The target was a tetratricopeptide repeat protein from Verrucomicrobiota.

Target sequence: MSRRHPLFPGTFVGSGPTVTAVTDFLASRLLILKCVDFKRQFRAACGYAELGMAAESIAELNAIEDEFQHRPEVLQLRLHHLMRKKQWSRALTISRRLCRAAPDASAGFLHAGFCLHQIGRTREAKELLLRGPTALLKEPIYYYNMGCYEVLLGNLKDARVHLQISFKMDSSFRDLAKRDPDLRPLHATL

Starting nanobody sequence: QVQLVESGGGLVQPGGSLRLSCVASGFSSSGAIDYVMGWFRQAPGKEREGLSLIGLGFGGSTSYSDSVKGRFTISRDNAKNTVYLQMNSLKPEDTAVYYCVARNSWGDYTLEYWGQGTQVTVSS

Predicted structure:
């Protein structure tokens, strides 16, 4: 494929399309083909993941063209695999990329905070969530996780406040909290 | 509070069709690692049976039990937080209470939610 030369822009010769128009047409067809390949590859990766075939799912993800590797859905599926394997440090790396790819969405921040907490960096987890997007405030799990982080950090009064918010939003978190080792200091008062 | 509300059940003749709907309110999957919705049923005197699941957080992969494969189709409308079950070629043995189910996972946490159920009766 010839590259368009800056000093020789497309010149209309006869009734055919200009070099610029042909170049644009070919570029748009290449993008369409890449999008079709990406969608098929991602669907396959999802299918393998749902069947519990993590290695095959990851192989499909790795085969995706580099320009699509930053897509939030791709990063989220990689996170799925790493989180199920409890590979928290690797999951943290991917979740930070998800935060950059979707800075207004809650998922990257929730996962990064959780991974930080799992590797003993709980103050960083709390600070990350506090600086996160407003979308976090609509998630019951945000308040639940903040509660867990506050307990470990010794802020039991703040922990109770957060936990009560999560319970009001989704009462299933109350039952979860009664069994959660992170919340043991509060179990008598939950 | 999370609620799953089924609708669309009723009485239908053998060979007929019904479309069940399940509207989820208070259910958020945007922060979940792995989440699905789907349908179970329980006929009188029998154990609860899984019918179909649809993934909400990925490409929307579907699965079906052998008893309904080819006759039932699950679908979703994420904008309405609604999952549908299109039931065709209904048989008397499809008579049951049909339940909507949803499951979210965050790290090691798994939360499962059930609707109240809707009756489907297939009889001549």
């Amino acid at each position: 494929m010839s590259r368009r030369h800056p000093l020789f822009p497309g010149t209309f010769v006869g009734s055919g399309p200009t070099v610029t128009a042909v170049t644009d047409f070919l570029a748009s067809r290449l993008l369409i083909l890449k999008c079709v390949d990406f969608k098929r590859q991602f669907r396959a990766a999802c299918g393998y993941a749902e069947l519990g075939m993590a290695a095959e799912s990851i192989a499909e993800l790795n085969a995706i063209e580099d320009e699509f590797q930053h897509r939030p859905e791709v990063l989220q599926l990689r996170l799925h695999h790493l989180m199920r394997k409890k590979q928290w440090s690797r999951a943290l790396t991917i979740s930070r990329r998800l935060c950059r790819a979707a800075p207004d969405a809650s998922a990257g921040f929730l996962h990064a905070g959780f991974c930080l907490h799992q590797i003993g960096r709980t103050r960083e987890a709390k600070e990350l969530l506090l600086r996160g997007p407003t979308a976090l405030l609509k998630e019951p799990i945000y308040y639940y996780n903040m509660g867990c982080y506050e307990v470990l950090l010794g802020n039991l009064k703040d922990a109770r406040v957060h936990l009560q918010i999560s319970f009001k939003m989704d009462s299933s978190f109350r039952d979860l909290a009664k069994r959660d080792p992170d919340l043991r200091p509060l179990h008598a008062t939950l | 509070q999370v609620q799953l509300v089924e609708s669309g059940g009723g009485l239908v003749q053998p060979g007929g069709s019904l479309r069940l709907s399940c509207v989820a309110s208070g259910f958020s999957s945007s922060g979940a690692i792995d989440y699905v919705m789907g349908w179970f049923r329980q006929a009188p005197g029998k154990e609860r049976e899984g019918l179909s699941l649809i993934g909400l957080g990925f490409g929307g992969s579907t699965s079906y039990s052998d008893s309904v494969k080819g006759r039932f189709t699950i679908s979703r409308d994420n904008a309405k937080n609604t999952v549908y079950l299109q039931m065709n070629s209904l048989k008397p043995e499809d008579t049951a209470v049909y339940y909507c189910v949803a499951r979210n996972s965050w790290g090691d946490y798994t939360l499962e939610y059930w609707g109240q159920g809707t009756q489907v009766t297939v009889s001549s």

All binding changes and structures described here were computed for each variant, and none was measured.

## Round 1: Ser61 and Gly107

The nanobody, numbered sequentially along its chain, received histidine in place of Ser61 in CDR2 and isoleucine in place of Gly107 in CDR3. Predicted binding was reduced. Both edits added bulk, but neither design could be placed reliably on the target, so no contacts explained the result. The starting design remained the parent sequence.

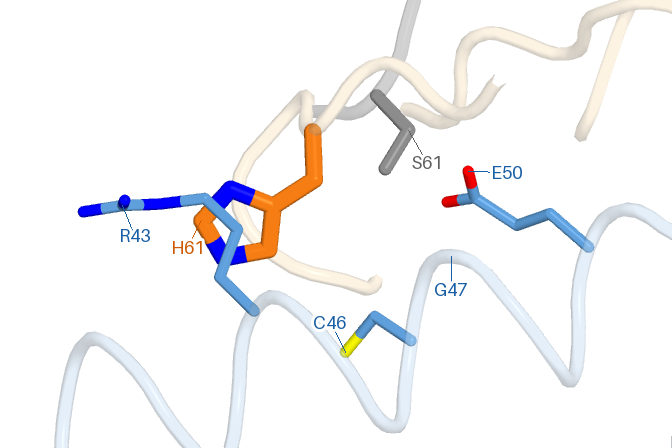
Histidine (orange) in place of binder Ser61 (gray), with target Arg43, Cys46, Gly47 and Glu50 in blue. The close-ups each come from a single predicted structure, whose polar contacts are dashed; the text follows the consensus of the predictions, so the two can differ.

## Round 2: Tyr109

Asparagine in place of Tyr109 in CDR3 was predicted to weaken binding. An aromatic ring gave way to a small amide, but the binding geometry was still too uncertain to show why that mattered. Tyrosine stayed.

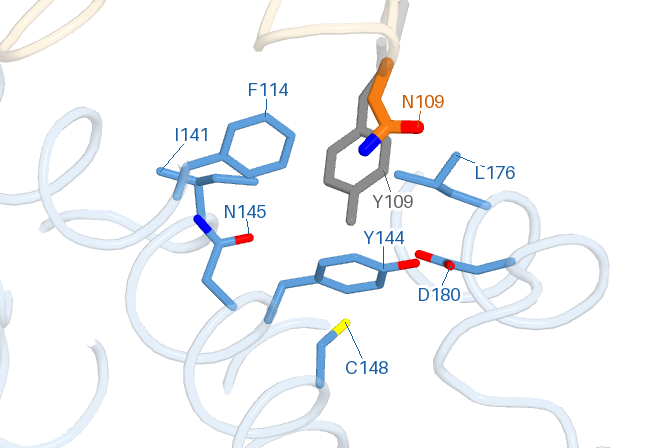
Asparagine in place of binder Tyr109, with target Phe114, Ile141, Tyr144 and Leu176.

## Round 3: Tyr109

With tryptophan in place of Tyr109, predicted affinity fell. A larger ring was therefore no remedy, though again there was no dependable model of the complex to interpret. The edit was dropped.

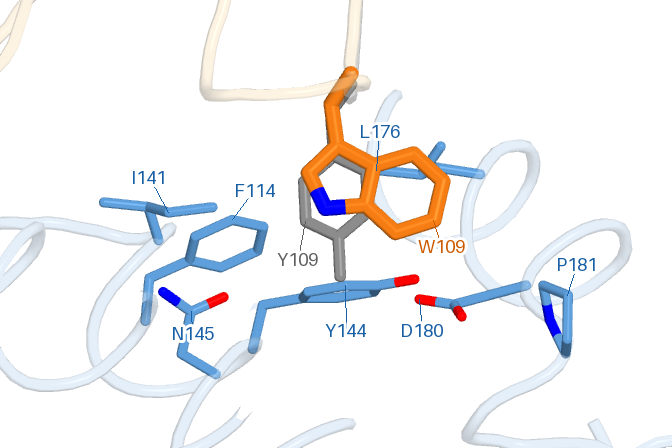
Tryptophan in place of binder Tyr109, with target Phe114, Tyr144, Leu176 and Asp180.

## Round 4: Ala32

Tyrosine in place of Ala32 in CDR1 improved predicted binding. The nanobody now took up a defined position on the target, although the new ring only grazed target Gln76, too little to explain the gain by itself. Tyr32 entered the parent sequence.

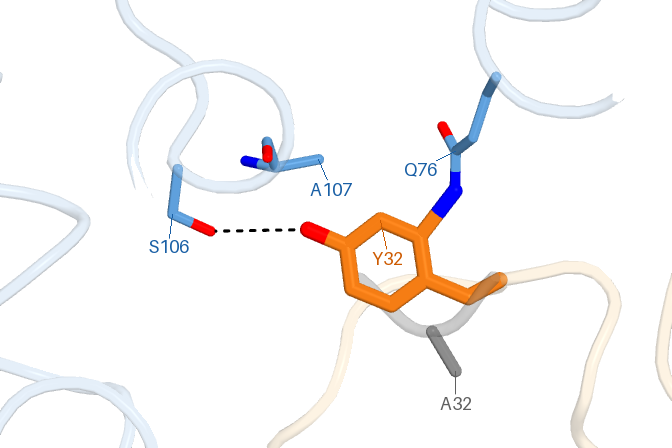
Tyrosine in place of binder Ala32, with target Gln76, Ser106 and Ala107, and the earlier binder superimposed on the new pose.

## Round 5: Ser28

Arginine in place of Ser28 in CDR1 was expected to give a weaker binder. The serine had brushed target Glu139. Arginine made only glancing contact with that residue and neighbouring Pro140, forming no salt bridge despite its opposite charge. Ser28 was kept.

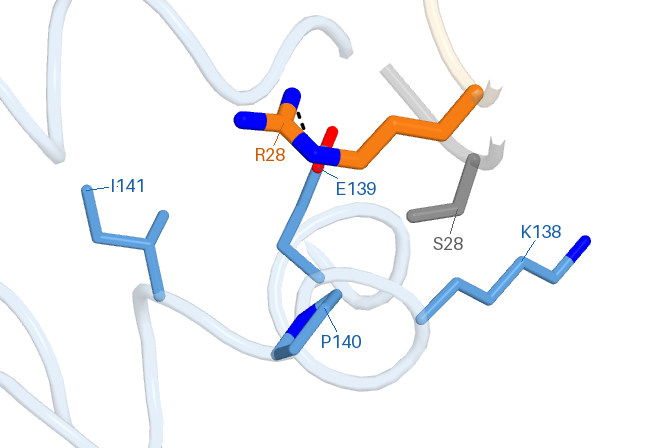
Arginine in place of binder Ser28, with target Lys138, Glu139, Pro140 and Ile141.

## Round 6: Gly57 and Tyr109

This round combined leucine in place of Gly57 in CDR2 with arginine in place of Tyr109 in CDR3. Predicted affinity rose, and both edits were carried forward.

Tyr109 had rested against target Phe114, Ile141, Tyr144 and Leu176 and hydrogen-bonded to Asn145. Arginine kept the Phe114 and Leu176 contacts and added salt bridges to target Asp180 and Asp182. Its hydrocarbon stem and charged tip plausibly suited this boundary between nonpolar and acidic surfaces. Leu57 had no lasting contact, whereas glycine had skimmed target Glu50.

The nanobody also shifted. Its Ser28 gained a hydrogen bond to target Glu139, Tyr32 settled against target Ile141, and Ile33 traded packing with target Leu77 for a backbone hydrogen bond to His80. Binder Phe58 lost its contacts with target Phe42 and Arg43. The salt bridges were an attractive explanation, but neither edit was tested alone.

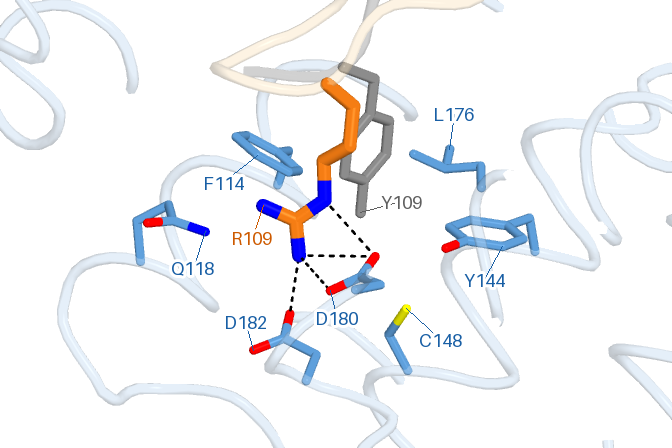
Arginine in place of binder Tyr109, with target Phe114, Leu176, Asp180 and Asp182.

## Round 7: Asp34

Threonine in place of Asp34 in CDR1 reduced predicted binding. Aspartate had made a hydrogen bond to target His80 and a salt bridge to Arg84, while neutral threonine scarcely reached His80. Binder Ile33 and Phe58 also lost contacts with that histidine. New contacts from binder Gly31 and Ile33 to target His111 apparently did not compensate, and Asp34 stayed.

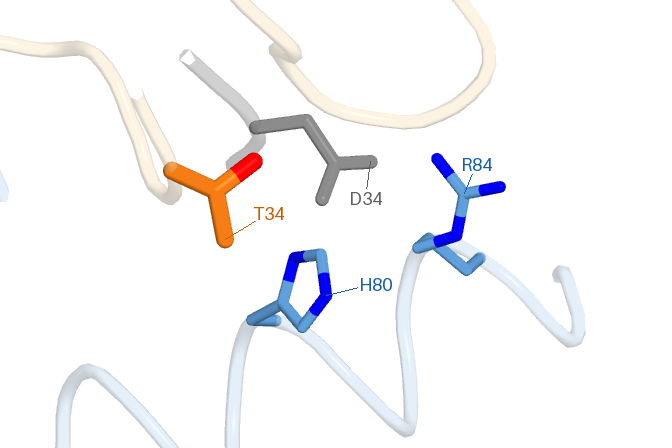
Threonine in place of binder Asp34, with target His80 and Arg84.

## Round 8: Gly60

Glutamate in place of Gly60 in CDR2 left predicted binding essentially unchanged. The glycine backbone had hydrogen-bonded to target Glu50, whereas glutamate held no consistent contact, suggesting that this bond contributed little. The parent sequence kept glycine.

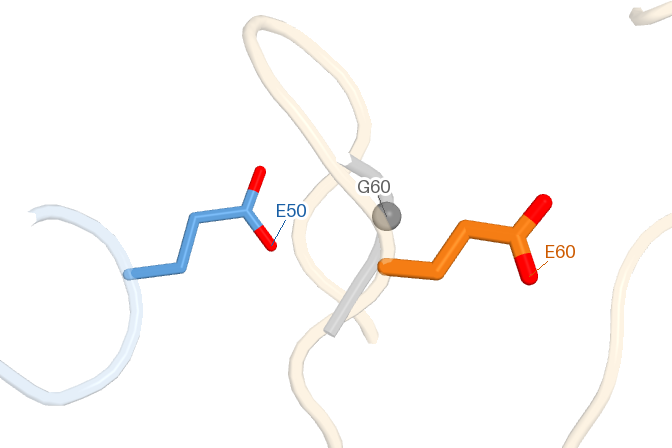
Glutamate in place of binder Gly60, with target Glu50.

## Round 9: Arg109

With threonine in place of Arg109, predicted affinity fell. The short side chain still met target Leu176 but lost Phe114 and the salt bridges to Asp180 and Asp182. Binder Trp106 also lost its hydrogen bond to target Asn145. Both reach and charge probably mattered here, and arginine was retained.

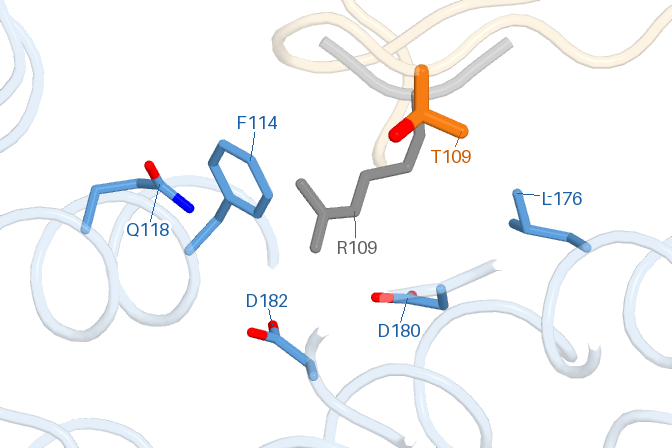
Threonine in place of binder Arg109, with target Phe114, Leu176, Asp180 and Asp182.

## Round 10: Tyr32 and Gly107

Histidine in place of Tyr32, together with asparagine in place of Gly107, was predicted to weaken binding. His32 gave up tyrosine's packing against target Ile141 for a faint contact with His111. Asn107 pressed against target Phe114, which glycine had only grazed, and binder Arg109 gained contact with target Tyr144.

Meanwhile, binder Trp106 lost its interactions with target Tyr144, Asn145 and Leu176. That disruption may have outweighed the gains, but it could not be assigned to either edit. Neither was kept.

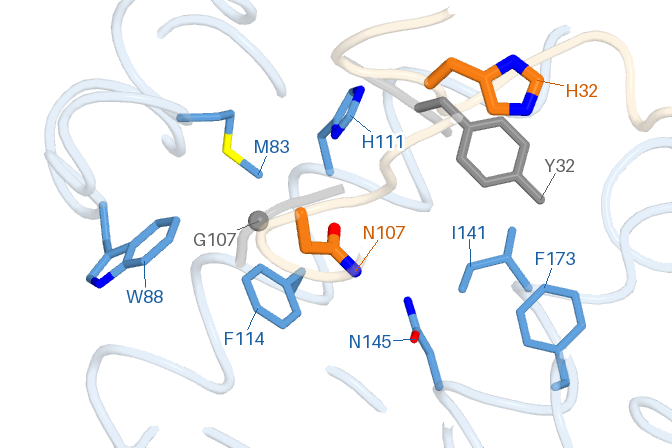
Histidine in place of binder Tyr32 and asparagine in place of Gly107, with target Trp88, His111, Phe114 and Ile141.

## Round 11: Gly31

Serine in place of Gly31 in CDR1 made no appreciable difference to predicted binding. Glycine had lain loosely beside target Ala107, Leu110, His111 and Ile141, while serine hydrogen-bonded to target Glu139. Such a bond may only repay the cost of displacing water. The parent sequence stayed as it was.

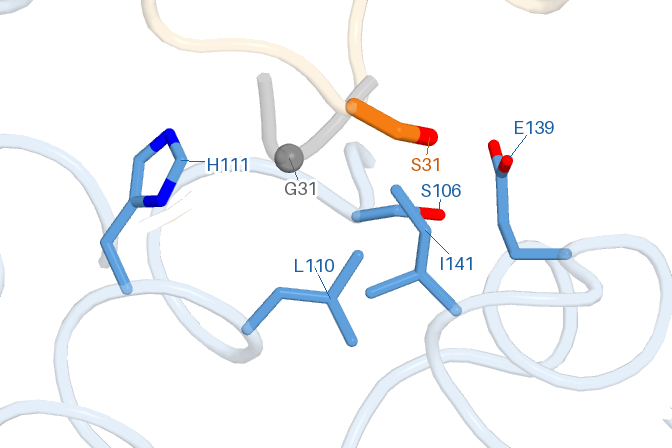
Serine in place of binder Gly31, with target Leu110, His111, Glu139 and Ile141.

## Round 12: Trp106

Phenylalanine in place of Trp106 in CDR3 was predicted to strengthen binding. The smaller ring kept the packing against target Ile141, Tyr144, Phe173 and Leu176, giving up Phe114 and the hydrogen bond to Asn145. The nanobody shifted, and its Asp108 came to rest on target Trp88 and Phe114. A compact aromatic ring may have filled this hydrophobic patch while letting the rest of the loop sit closer. Phe106 joined the parent sequence.

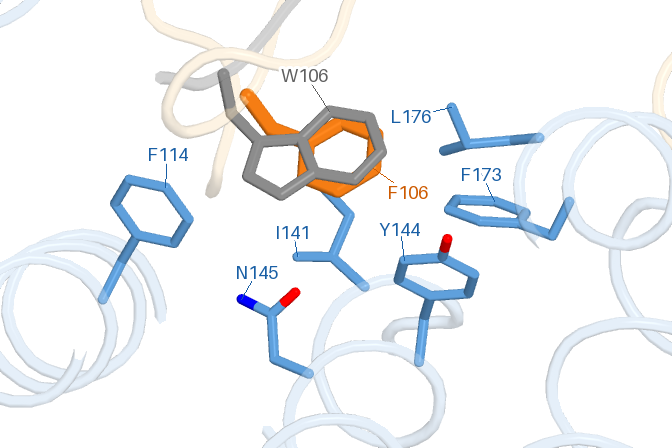
Phenylalanine in place of binder Trp106, with target Ile141, Tyr144, Phe173 and Leu176.

## Round 13: Phe58

Leucine in place of Phe58 in CDR2 sharply reduced predicted binding. Phenylalanine had spanned target Cys46, Gln76, Leu77 and His80. Leucine kept only Cys46 of these, adding target Phe42 and a backbone hydrogen bond to Arg43.

As the nanobody moved, its Val2, Phe106 and Asp108 lost packing with target Asp170, Tyr144 and Phe114, respectively. New contacts from binder Ser30 and Arg109 to target Ser106 and Tyr144 seemed a poor exchange. The ring, which probably helped orient the whole binder, was retained.

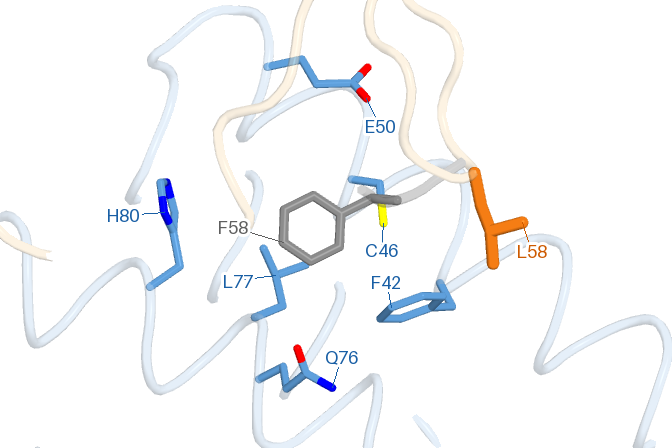
Leucine in place of binder Phe58, with target Phe42, Cys46, Gln76, Leu77 and His80.

## Round 14: Arg109

The variant with phenylalanine in place of Arg109 was expected to be a much weaker binder. The ring retained target Leu176 but lost Phe114 and could not form salt bridges with Asp180 and Asp182. In the altered pose, binder Asp108 also left target Trp88 and Phe114. Hydrophobic bulk appeared to be no substitute for arginine, which stayed.

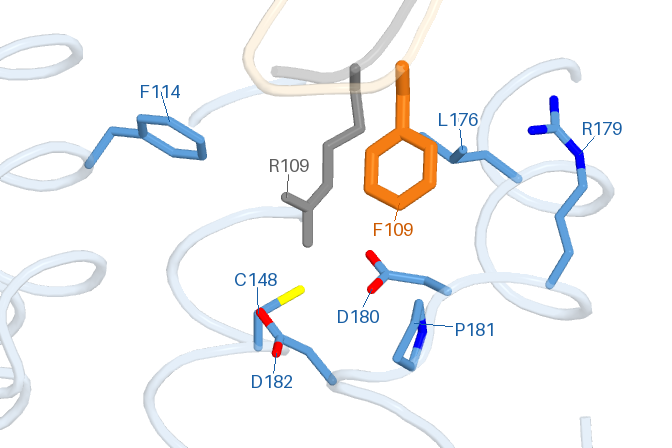
Phenylalanine in place of binder Arg109, with target Phe114, Leu176, Asp180 and Asp182.

## Round 15: Phe106

With leucine in place of Phe106, predicted affinity fell steeply. Leucine held on to target Ile141 but lost Tyr144, Phe173 and Leu176. The nanobody shifted, breaking its Ser61 hydrogen bond to target Glu50 and the packing of its Asp108. Leucine probably lacked the broad, flat face that both phenylalanine and tryptophan had offered, and the edit was discarded.

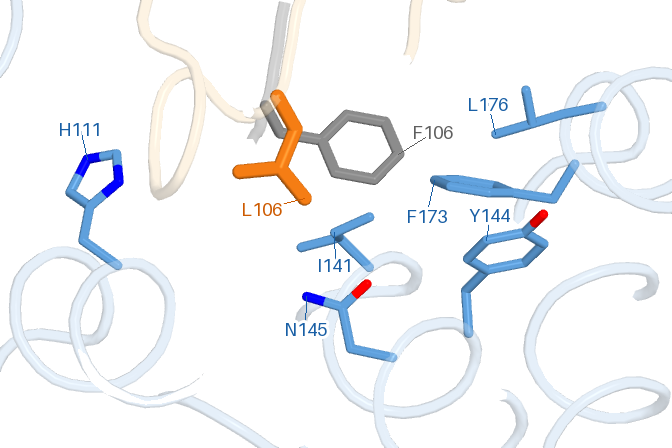
Leucine in place of binder Phe106, with target Ile141, Tyr144, Phe173 and Leu176.

## Round 16: Asp34

Tyrosine in place of Asp34 was predicted to weaken binding greatly. The bonds to target His80 and Arg84 disappeared, and tyrosine found no stable partner. The binder moved, with Phe106 losing target Tyr144 and Leu176, and Asp108 losing target Trp88. As with threonine, removing the charge was a likely cause, perhaps compounded here by bulk. Asp34 remained.

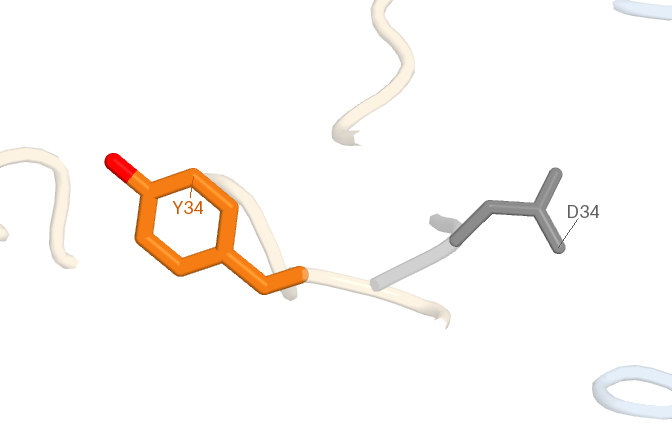
Tyrosine in place of binder Asp34, with the earlier binder superimposed on the new pose and no target residue near enough to draw.

## Round 17: Phe58

Alanine in place of Phe58 reduced predicted binding. Alanine lay against target Phe42 and Cys46, losing Gln76, Leu77 and His80. After a shift, binder Gly31, Ile33 and Leu57 gained contacts with target His111, His80 and Cys46, respectively, but binder Phe106 lost target Tyr144, Phe173 and Leu176. The contacts did not explain why alanine cost less than leucine. Phe58 was kept.

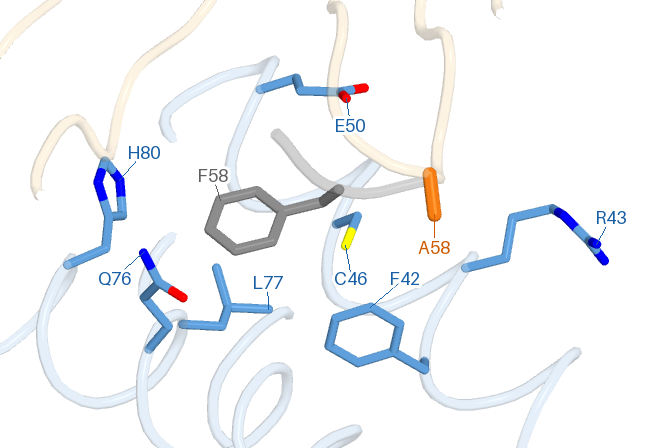
Alanine in place of binder Phe58, with target Phe42, Cys46, Gln76, Leu77 and His80.

## The final design

The best design came from round 12 and was expected to be a far stronger binder than the start. It carried tyrosine in place of Ala32, leucine in place of Gly57, phenylalanine in place of Trp106 and arginine in place of Tyr109.

Final sequence: QVQLVESGGGLVQPGGSLRLSCVASGFSSSGYIDYVMGWFRQAPGKEREGLSLIGLLFGGSTSYSDSVKGRFTISRDNAKNTVYLQMNSLKPEDTAVYYCVARNSFGDRTLEYWGQGTQVTVSS

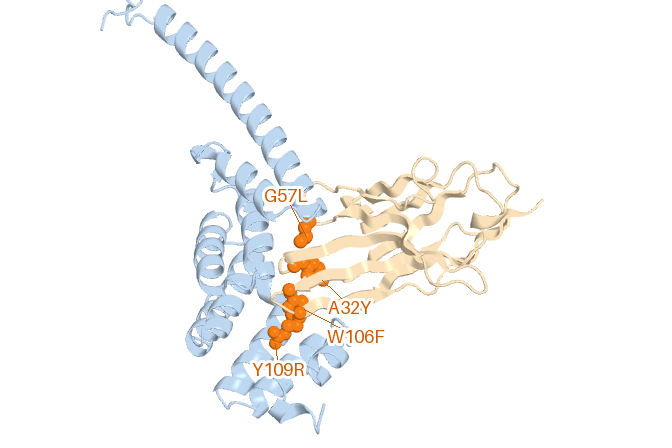
The final complex, with the target in pale blue, the binder in pale orange and the side chains that differ from the start as orange spheres.

## What the predictions favored

In CDR3, the predictions favored an aromatic ring at position 106, preferably phenylalanine, against target Ile141, Tyr144, Phe173 and Leu176. At 109 they favored arginine, long enough to cross target Phe114 and Leu176 and pair with Asp180 and Asp182. In CDR1 they preferred aspartate at 34, facing target His80 and Arg84, and tyrosine at 32, against target Ile141. In CDR2 they preferred phenylalanine at 58, covering target Cys46, Gln76, Leu77 and His80.

Around these anchors, binder Ser28 and Ser30 hydrogen-bonded to target Glu139, Ser61 to target Glu50, and Tyr113 to target Asp170, while binder Ile33, Asp108 and Leu111 added packing. Binder positions 31 and 60 tolerated the edits tried without predicted benefit. The changes to avoid were replacing the ring at 58 or 106 with an aliphatic side chain, putting arginine at 28, and removing the charge at 34 or 109, especially in exchange for an aromatic ring.